# Reshaping a minibinder along an exposed strand of TsaE

A methionine on an exposed strand marks this site on TsaE, a tRNA threonylcarbamoyladenosine biosynthesis protein from the Parcubacteria group. A 94-residue minibinder was modelled with its fourth strand paired alongside it and its first helix lying over it. Binding was never measured; all structures and outcomes here are computed predictions.

Target: MEEYILKNDKETKELGFLTAQNILNEGSIGKAVVIVLEGELGAGKTTFLQGFAKGLGIRERIQSPTFIIMNRFKIKDKCFKDYYHFDCYRLDSEKDMEIFNFKDLVLDFHNIICIEWGSNIYKALPSERIDILIKVTEEKKRKIIIKR

Starting binder: MAKLLIVRLRDESQYTLQIGLDKNDEEKKKIAGKLFNRLIKKDDPIDLEEAEEIAKEVLEELGADDVKPTVKEEEDDEEDEDYIGIGLEDPDDE

The predicted pose of the binder on its target:
């Protein structure tokens, strides 16, 4: 468990970038690397994910939580080939993830998968995952907790 | 109100396929999932014509063959990564 106190959006984006770079440097774990990102609205999830995508070498993500359910980006790396981002805000249960063949994506060691609103599909989440929680502190800073 | 199924593709240009579905959310999710699964199985890059054909096939298989995708070209700057995004857009801007 790692904890970070961040002063602003720039530091939040930088942590996202470094988190992605660390995943690339560590390489395959025999299955997809799954990240579950939690935080209230306005806590900085989008800022973190912008940095994370940049750390994977992805120029830009489509930004609309109520608009896009999932994205697949190709990444250029020795080990990982695809980055999937699921925004589960509009999903109701783990049955929705079956429609997207999520279990197959999790078994593929070429994948990095990020999930927002994972509580909506909690029963589909793999036990082996990285949980990231973003909180706003009373001083308007951001506390980020990374549990591997 | 009907929600659009949006497929965003990026190869050398950015395109959006818009599919107006007059169906409930369960049916829309099923169409979206099947379409996504087919698009991600193609080797790089999937072009617009190929994506339109796949969309037509999925719509026919799921009983929505009276719907035609429309293409919306979007201007964006460059970087060449293959990208497939699928989602639901709220009807109208309100």
């Amino acid at each position: 468990m790692e904890e970070y106190i961040l002063k602003n959006d720039k530091e939040t984006k930088e942590l996202g970038f470094l988190t992605a770079q660390n995943i690339l440097n560590e390489g395959s774990i025999g299955k997809a690397v799954v990240i579950v990102l939690e935080g209230e609205l306005g806590a900085g999830k989008t800022t973190f994910l912008q940095g994370f995508a940049k750390g994977l070498g992805i120029r830009e993500r489509i930004q609309s939580p109520t608009f896009i359910i999932m994205n697949r980006f190709k990444i250029k790396d020795k080990c990982f080939k695809d980055y999937y981002h699921f925004d589960c805000y509009r999903l109701d249960s783990e049955k929705d993830m079956e429609i997207f063949n999520f279990k197959d994506l999790v078994l593929d060691f070429h994948n990095i998968i990020c999930i927002e609103w994972g509580s909506n599909i909690y029963k589909a989440l793999p036990s082996e995952r990285i949980d990231i929680l973003i909180k706003v502190t009373e001083e308007k800073k951001r506390k980020i907790i990374i549990k591997r | 109100m009907a929600k659009l199924l949006i497929v965003r593709l990026r190869d050398e240009s950015q395109y959006t396929l818009q599919i107006g579905l007059d169906k409930n959310d369960e049916e829309k999710k099923k169409i979206a999932g099947k379409l996504f699964n087919r698009l991600i199985k193609k080797d790089d890059p999937i072009d617009l014509e190929e994506a339109e054909e796949i969309a037509k096939e999925v719509l026919e298989e799921l009983g929505a063959d009276d719907v035609k995708p429309t293409v919306k070209e979007e201007e964006d700057d460059e970087e060449d990564e293959d990208y497939i995004g699928i989602g639901l857009e709220d009807p109208d801007d309100e």

A script chose the substitutions, and each candidate was built on and compared with the incumbent, the best design so far. Residues belong to the binder unless assigned to the target.

## Arginine 8 to lysine, glutamate 50 to aspartate, glutamate 79 to glycine

Arg8 grazed target Ile62 and Ile68, Glu79 rested against target Arg59, and Glu50 had no lasting contact. The prediction suggested that these substitutions may weaken binding. The binder shifted position, with none of the new residues engaged, and no single cause could be separated.

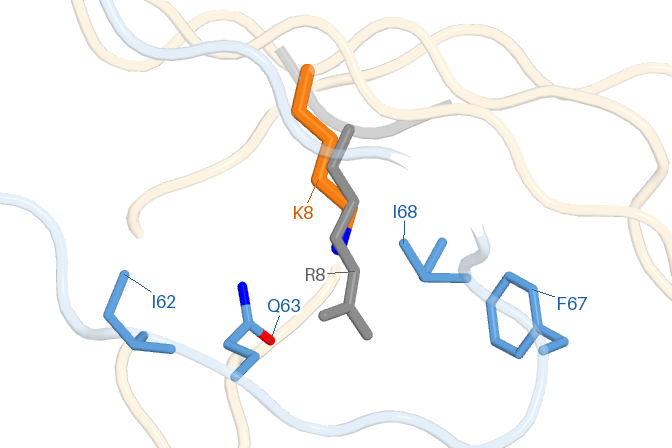
Arginine 8 to lysine, with the old side chain gray, the new one orange, and target residues including Ile62 and Ile68 blue. Throughout, dashed lines are the polar contacts of just the one model drawn; the text follows the consensus of the predictions, so the two can differ.

## Glycine 85 to glutamine

Gly85, in the pairing strand, brushed target Met70 and Asn71. Next to the incumbent, this candidate was predicted to bind about equally well. Gln85 met target Ile68 and hydrogen-bonded to target Asn71, but Tyr83 lost its hold on that asparagine, so the changes probably cancelled.

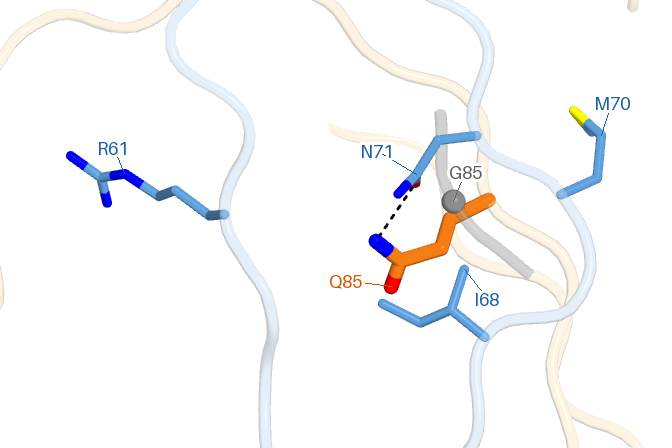
Glycine 85 to glutamine, with target Ile68, Met70 and Asn71.

## Lysine 3 to isoleucine, phenylalanine 36 to leucine, glutamate 81 to phenylalanine

Helical Phe36 nestled among target Met70, Arg72, Tyr84 and Phe100. Lys3 lay near target Arg90, and Glu81 skimmed target Lys74 and Lys76. Following these substitutions, predicted binding fell sharply, and no reliable complex emerged. Leucine may have lacked the reach, although it was not tested alone.

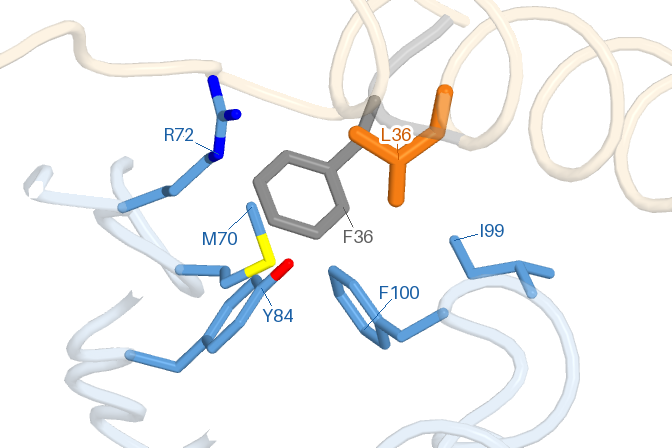
Phenylalanine 36 to leucine, with target Met70, Tyr84 and Phe100.

## Arginine 10 to phenylalanine, alanine 32 to tyrosine, isoleucine 40 to methionine

Arg10 grazed target Glu60 and Ile62; in the helix, Ala32 brushed target Phe100 and Ile40 leaned on target Arg72. The combination was expected to make the binder far less potent. Its placement became uncertain, perhaps because tyrosine crowded the helix face.

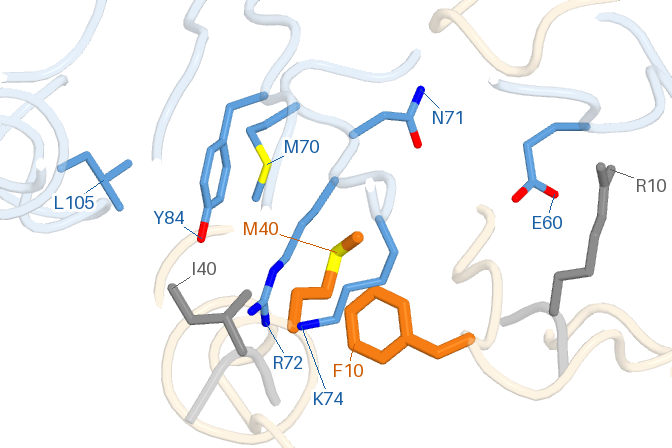
Isoleucine 40 to methionine and arginine 10 to phenylalanine, with target Glu60 and Arg72.

## Leucine 4 to tyrosine, glutamate 81 to threonine, leucine 88 to isoleucine

Leu4 had no lasting contact, and Glu81 skimmed two target lysines. Leu88 touched target Ile69 and Arg90, its backbone bonding to target Phe67 and Arg90. This candidate was predicted to bind better and became the incumbent.

Thr81 settled against target Ile58 and Phe73 and hydrogen-bonded to the backbone of target Arg59. Tyr4 stayed unengaged, Ile88 released target Arg90, and Tyr83 released target Asn71. The new loop anchor plausibly outweighed those losses, though its effect was not isolated.

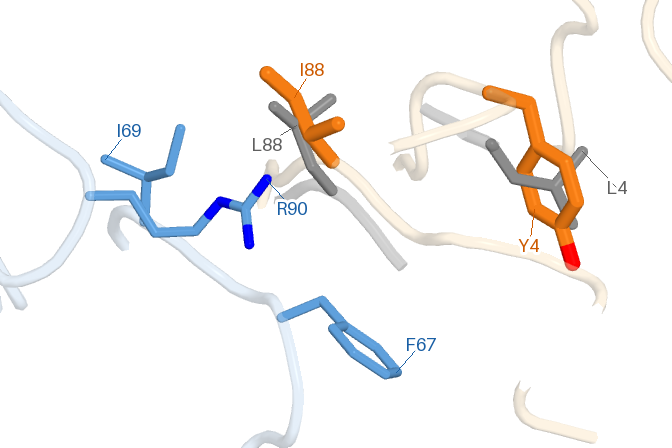
Leucine 88 to isoleucine and leucine 4 to tyrosine, with target Phe67, Ile69 and Arg90.

## Lysine 30 to glutamate

Helical Lys30 only brushed target Ile99. Following the charge reversal, modelled binding was essentially unaltered, and the incumbent stayed. Glu30 made the same faint contact, suggesting that charge mattered little here.

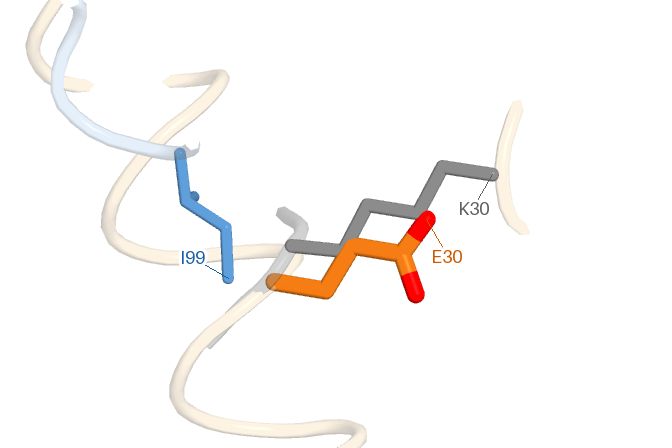
Lysine 30 to glutamate, with target Ile99.

## Glutamate 26 to asparagine, aspartate 82 to asparagine, isoleucine 84 to leucine

Glu26 faced the like-charged target Asp92 and Asp96, while Asp82 and Ile84 paired with the backbone of target Lys74 and Arg72. The substitutions left predicted potency about equal and were not kept. Both backbone pairings survived and Leu84 reached target Met70, but removing the apparent repulsion brought no net gain.

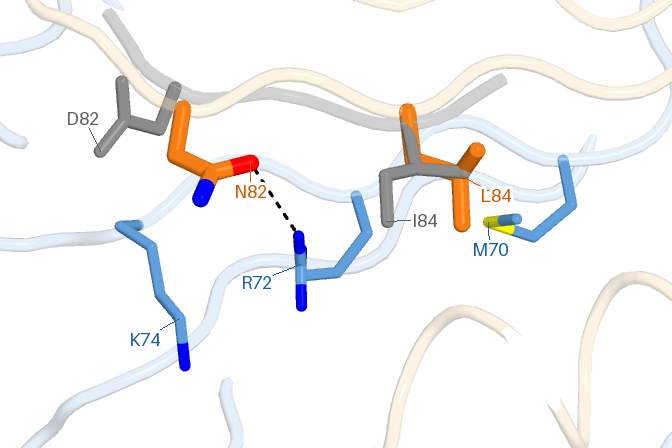
Aspartate 82 to asparagine and isoleucine 84 to leucine, with target Met70, Arg72 and Lys74.

## Arginine 10 to tyrosine

Arg10, on the first strand, had no lasting contact in the incumbent. The candidate was computed to bind about as well and was set aside. Tyr10 found no partner either, which probably explains the indifference.

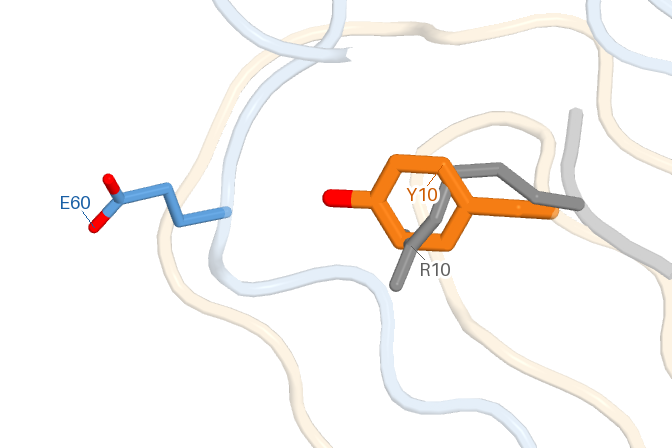
Arginine 10 to tyrosine, with target Glu60.

## Arginine 8 to tryptophan, phenylalanine 36 to asparagine, glutamate 79 to methionine

Arg8 grazed target Gln63 and Ile68, Phe36 covered the patch around target Met70, and Glu79 touched target Arg59. After these substitutions, predicted binding was greatly reduced, with no dependable docking. Polar asparagine probably suited that greasy patch poorly, though the other changes may have contributed.

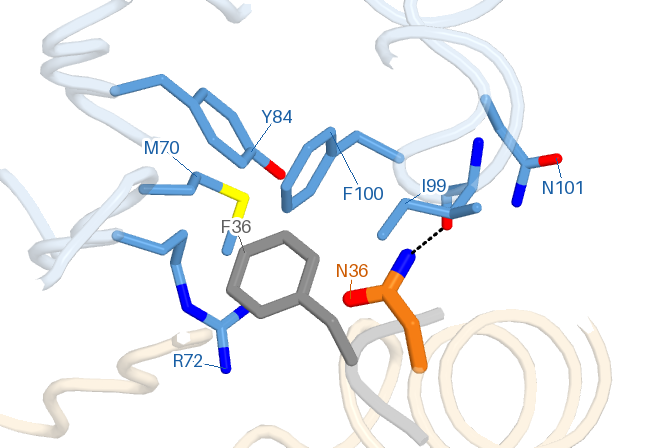
Phenylalanine 36 to asparagine, with target Met70, Tyr84 and Phe100.

## Arginine 8 to asparagine, lysine 29 to glutamine, aspartate 80 to glycine

Helical Lys29 formed salt bridges with target Asp92 and Asp96; Arg8 touched lightly and Asp80 had no steady partner. The model indicated a far less potent binder and could not place it reliably. Neutral glutamine cannot form those bridges, making it a plausible but unproven culprit.

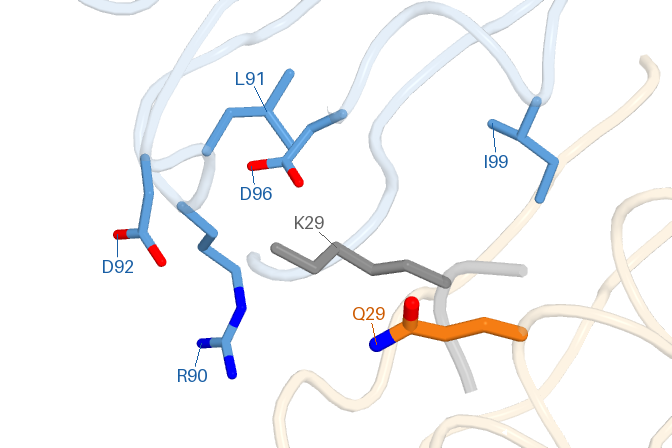
Lysine 29 to glutamine, with target Asp92 and Asp96.

## Arginine 8 to leucine, aspartate 80 to phenylalanine, isoleucine 84 to asparagine

Of these residues, only Ile84 was firmly engaged, through its backbone with target Arg72. Next to the incumbent, the candidate was predicted to bind far worse, without a settled orientation. Asparagine favors strands less than isoleucine does and may have loosened the pairing.

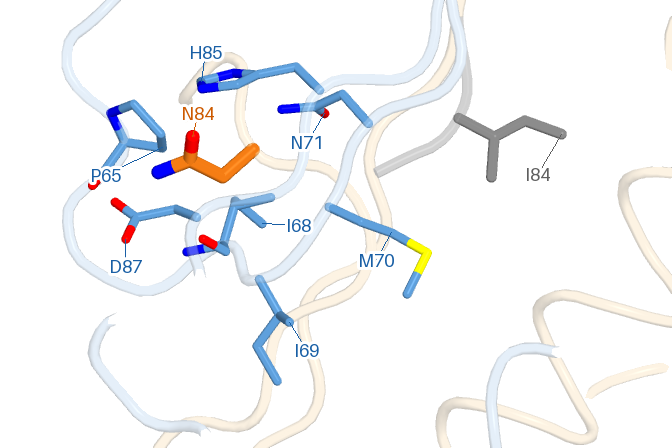
Isoleucine 84 to asparagine, overlaid on the earlier pose, with target Ile69, Met70 and Asn71.

## Phenylalanine 36 to methionine

Phe36 still contacted target Met70, Arg72, Tyr84 and Phe100. Following this lone substitution, predicted binding was enhanced, giving a new incumbent. Met36 lay against target Met70 and Asn71. That narrower footprint does not explain the gain, but a flexible nonpolar chain may have fitted more comfortably than a rigid ring.

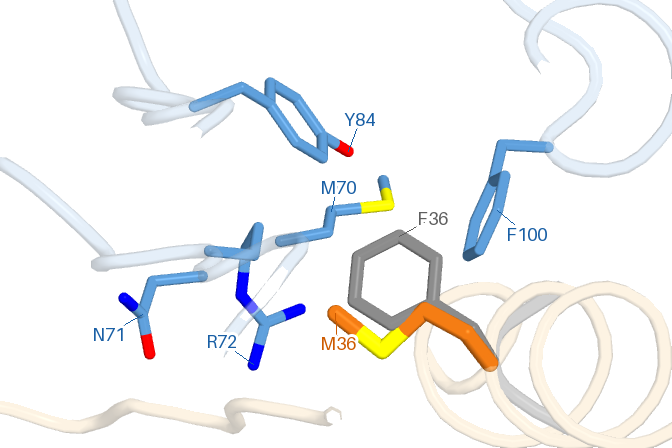
Phenylalanine 36 to methionine, with target Met70, Asn71 and Phe100.

## Alanine 2 to valine, glycine 33 to aspartate, glutamate 79 to lysine

Ala2 was unengaged, helical Gly33 brushed target Ile99 and Phe100, and Glu79 grazed target Arg59 and Arg61. The substitutions were expected to render the binder much less potent. No convincing complex formed; aspartate beside hydrophobic residues or lysine beside arginines could each be responsible.

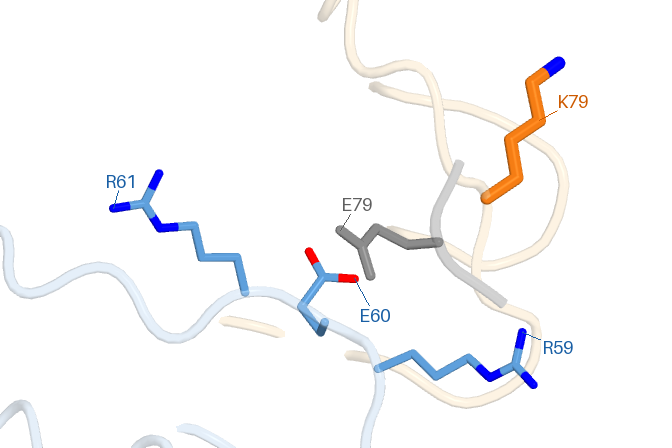
Glutamate 79 to lysine, overlaid on the earlier pose, with target Arg59, Glu60 and Arg61.

## Asparagine 37 to alanine, aspartate 80 to asparagine, isoleucine 84 to phenylalanine

Helical Asn37 hydrogen-bonded to the backbone of target Ile99, Ile84 paired with target Arg72, and Asp80 was free. This candidate bound far worse than the incumbent in the model. Phe84 kept the pairing and reached target Met70, but Ala37 lacked the hydrogen bond and Thr81 left target Phe73. The missing bond or the bulkier ring may have been costly.

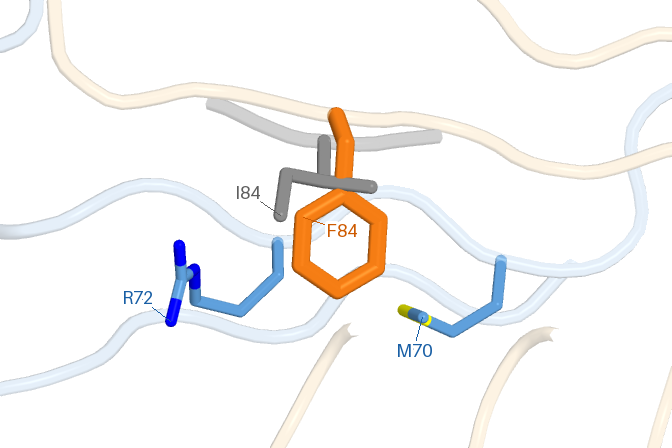
Isoleucine 84 to phenylalanine, with target Met70 and Arg72.

## Lysine 30 to asparagine, glutamate 79 to glycine, glutamate 89 to alanine

Lys30 brushed target Ile99, Glu79 grazed target Arg59 and Arg61, and Glu89 rested on target Phe67. Following these substitutions, predicted binding improved, and all three were carried forward.

Asn30 and Ala89 kept the old contacts, while Asp80 and Thr81 gained hydrogen bonds to target Glu60. Gly79 may have let the loop bend closer, although it also appeared in the weaker first candidate, so any benefit probably depended on context.

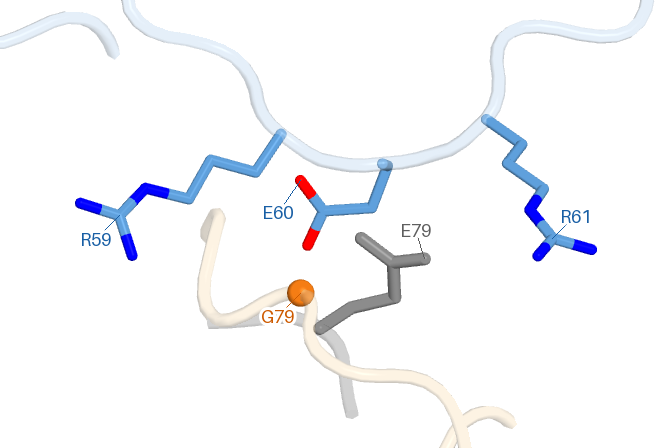
Glutamate 79 to glycine, with target Arg59, Glu60 and Arg61.

## Threonine 81 to asparagine, glycine 85 to glutamine, alanine 89 to lysine

Thr81 held target Ile58, Glu60 and Phe73, Gly85 skimmed the target strand, and Ala89 touched target Phe67. The prediction pointed to a far less potent binder. It docked differently, with Asn81 merely grazing target Arg61 and the other two unengaged. Since Gln85 had been tolerated earlier, positions 81 and 89 were likelier causes.

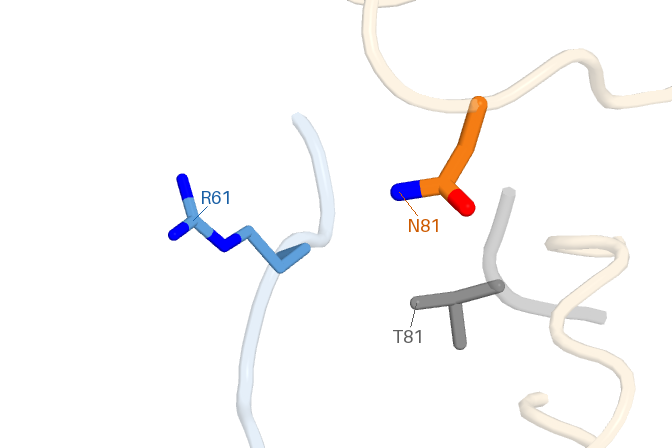
Threonine 81 to asparagine, with the old binder overlaid on the new pose, and target Arg61.

## Asparagine 30 to lysine, aspartate 82 to glycine, isoleucine 86 to glutamate

Asn30 brushed target Ile99. Asp82 formed a salt bridge with target Arg72 and paired with target Lys74, while Ile86 paired with target Ile69 and Met70. Against the incumbent, this candidate was predicted to bind much worse, with no trustworthy placement. Lys30 had been acceptable before, so glycine or glutamate probably unsettled the strand pairing.

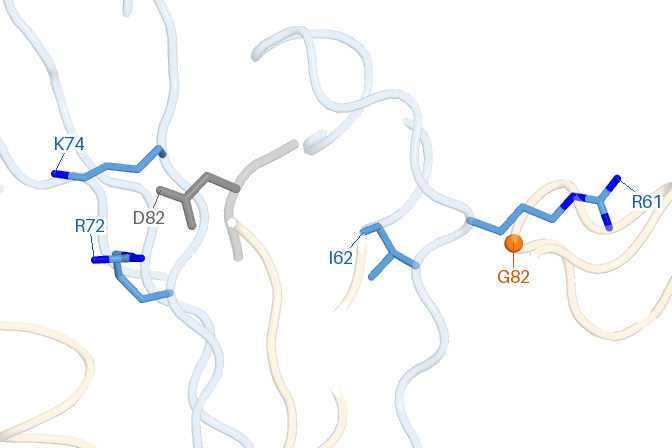
Aspartate 82 to glycine, overlaid on the earlier pose, with target Arg72 and Lys74.

## Isoleucine 84 to proline

Ile84 shared backbone hydrogen bonding with target Arg72. Following this substitution, computed binding dropped steeply, and the binder had no clear position. Proline lacks an amide hydrogen and distorts strands, so it probably broke the pairing.

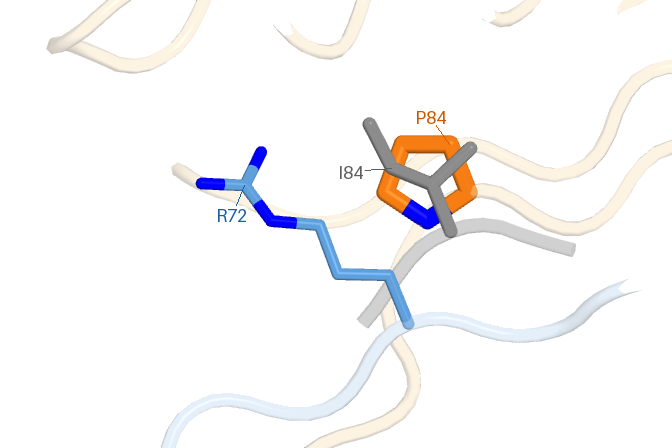
Isoleucine 84 to proline, with target Arg72.

## What the predictions favor for this target

The best design carried Tyr4, Asn30, Met36, Gly79, Thr81, Ile88 and Ala89. Its interface was confidently modelled, and it was predicted to bind far better than the start.

Final binder: MAKYLIVRLRDESQYTLQIGLDKNDEEKKNIAGKLMNRLIKKDDPIDLEEAEEIAKEVLEELGADDVKPTVKEEEDDEGDTDYIGIGIADPDDE

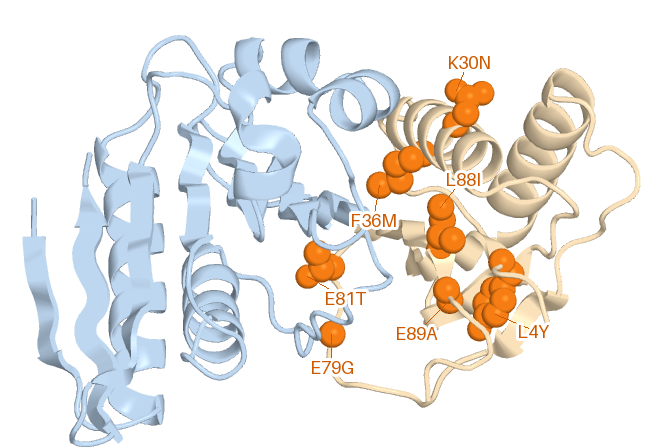
The final complex, with the target pale blue, the binder pale orange, and side chains differing from the start as orange spheres.

The predictions favor an unbroken backbone pairing from binder positions 82, 84, 86 and 88 to the target stretch between Phe67 and Lys74. Aliphatic residues suit the last three, and aspartate or asparagine suits 82. Just before the strand, they favor Thr81 against target Ile58, Glu60 and Phe73, possibly helped by a flexible Gly79.

On the helix, they favor methionine at 36 over target Met70, and appear to favor Lys29 beside target Asp92 and Asp96, Asn37 bonding to target Ile99, and small residues at 32 and 33. They argue most directly against proline at 84. More tentatively, because these came in combinations, they disfavor polar residues at 84 or 86, a ring at 84, leucine or asparagine at 36, and losing the positive charge at 29.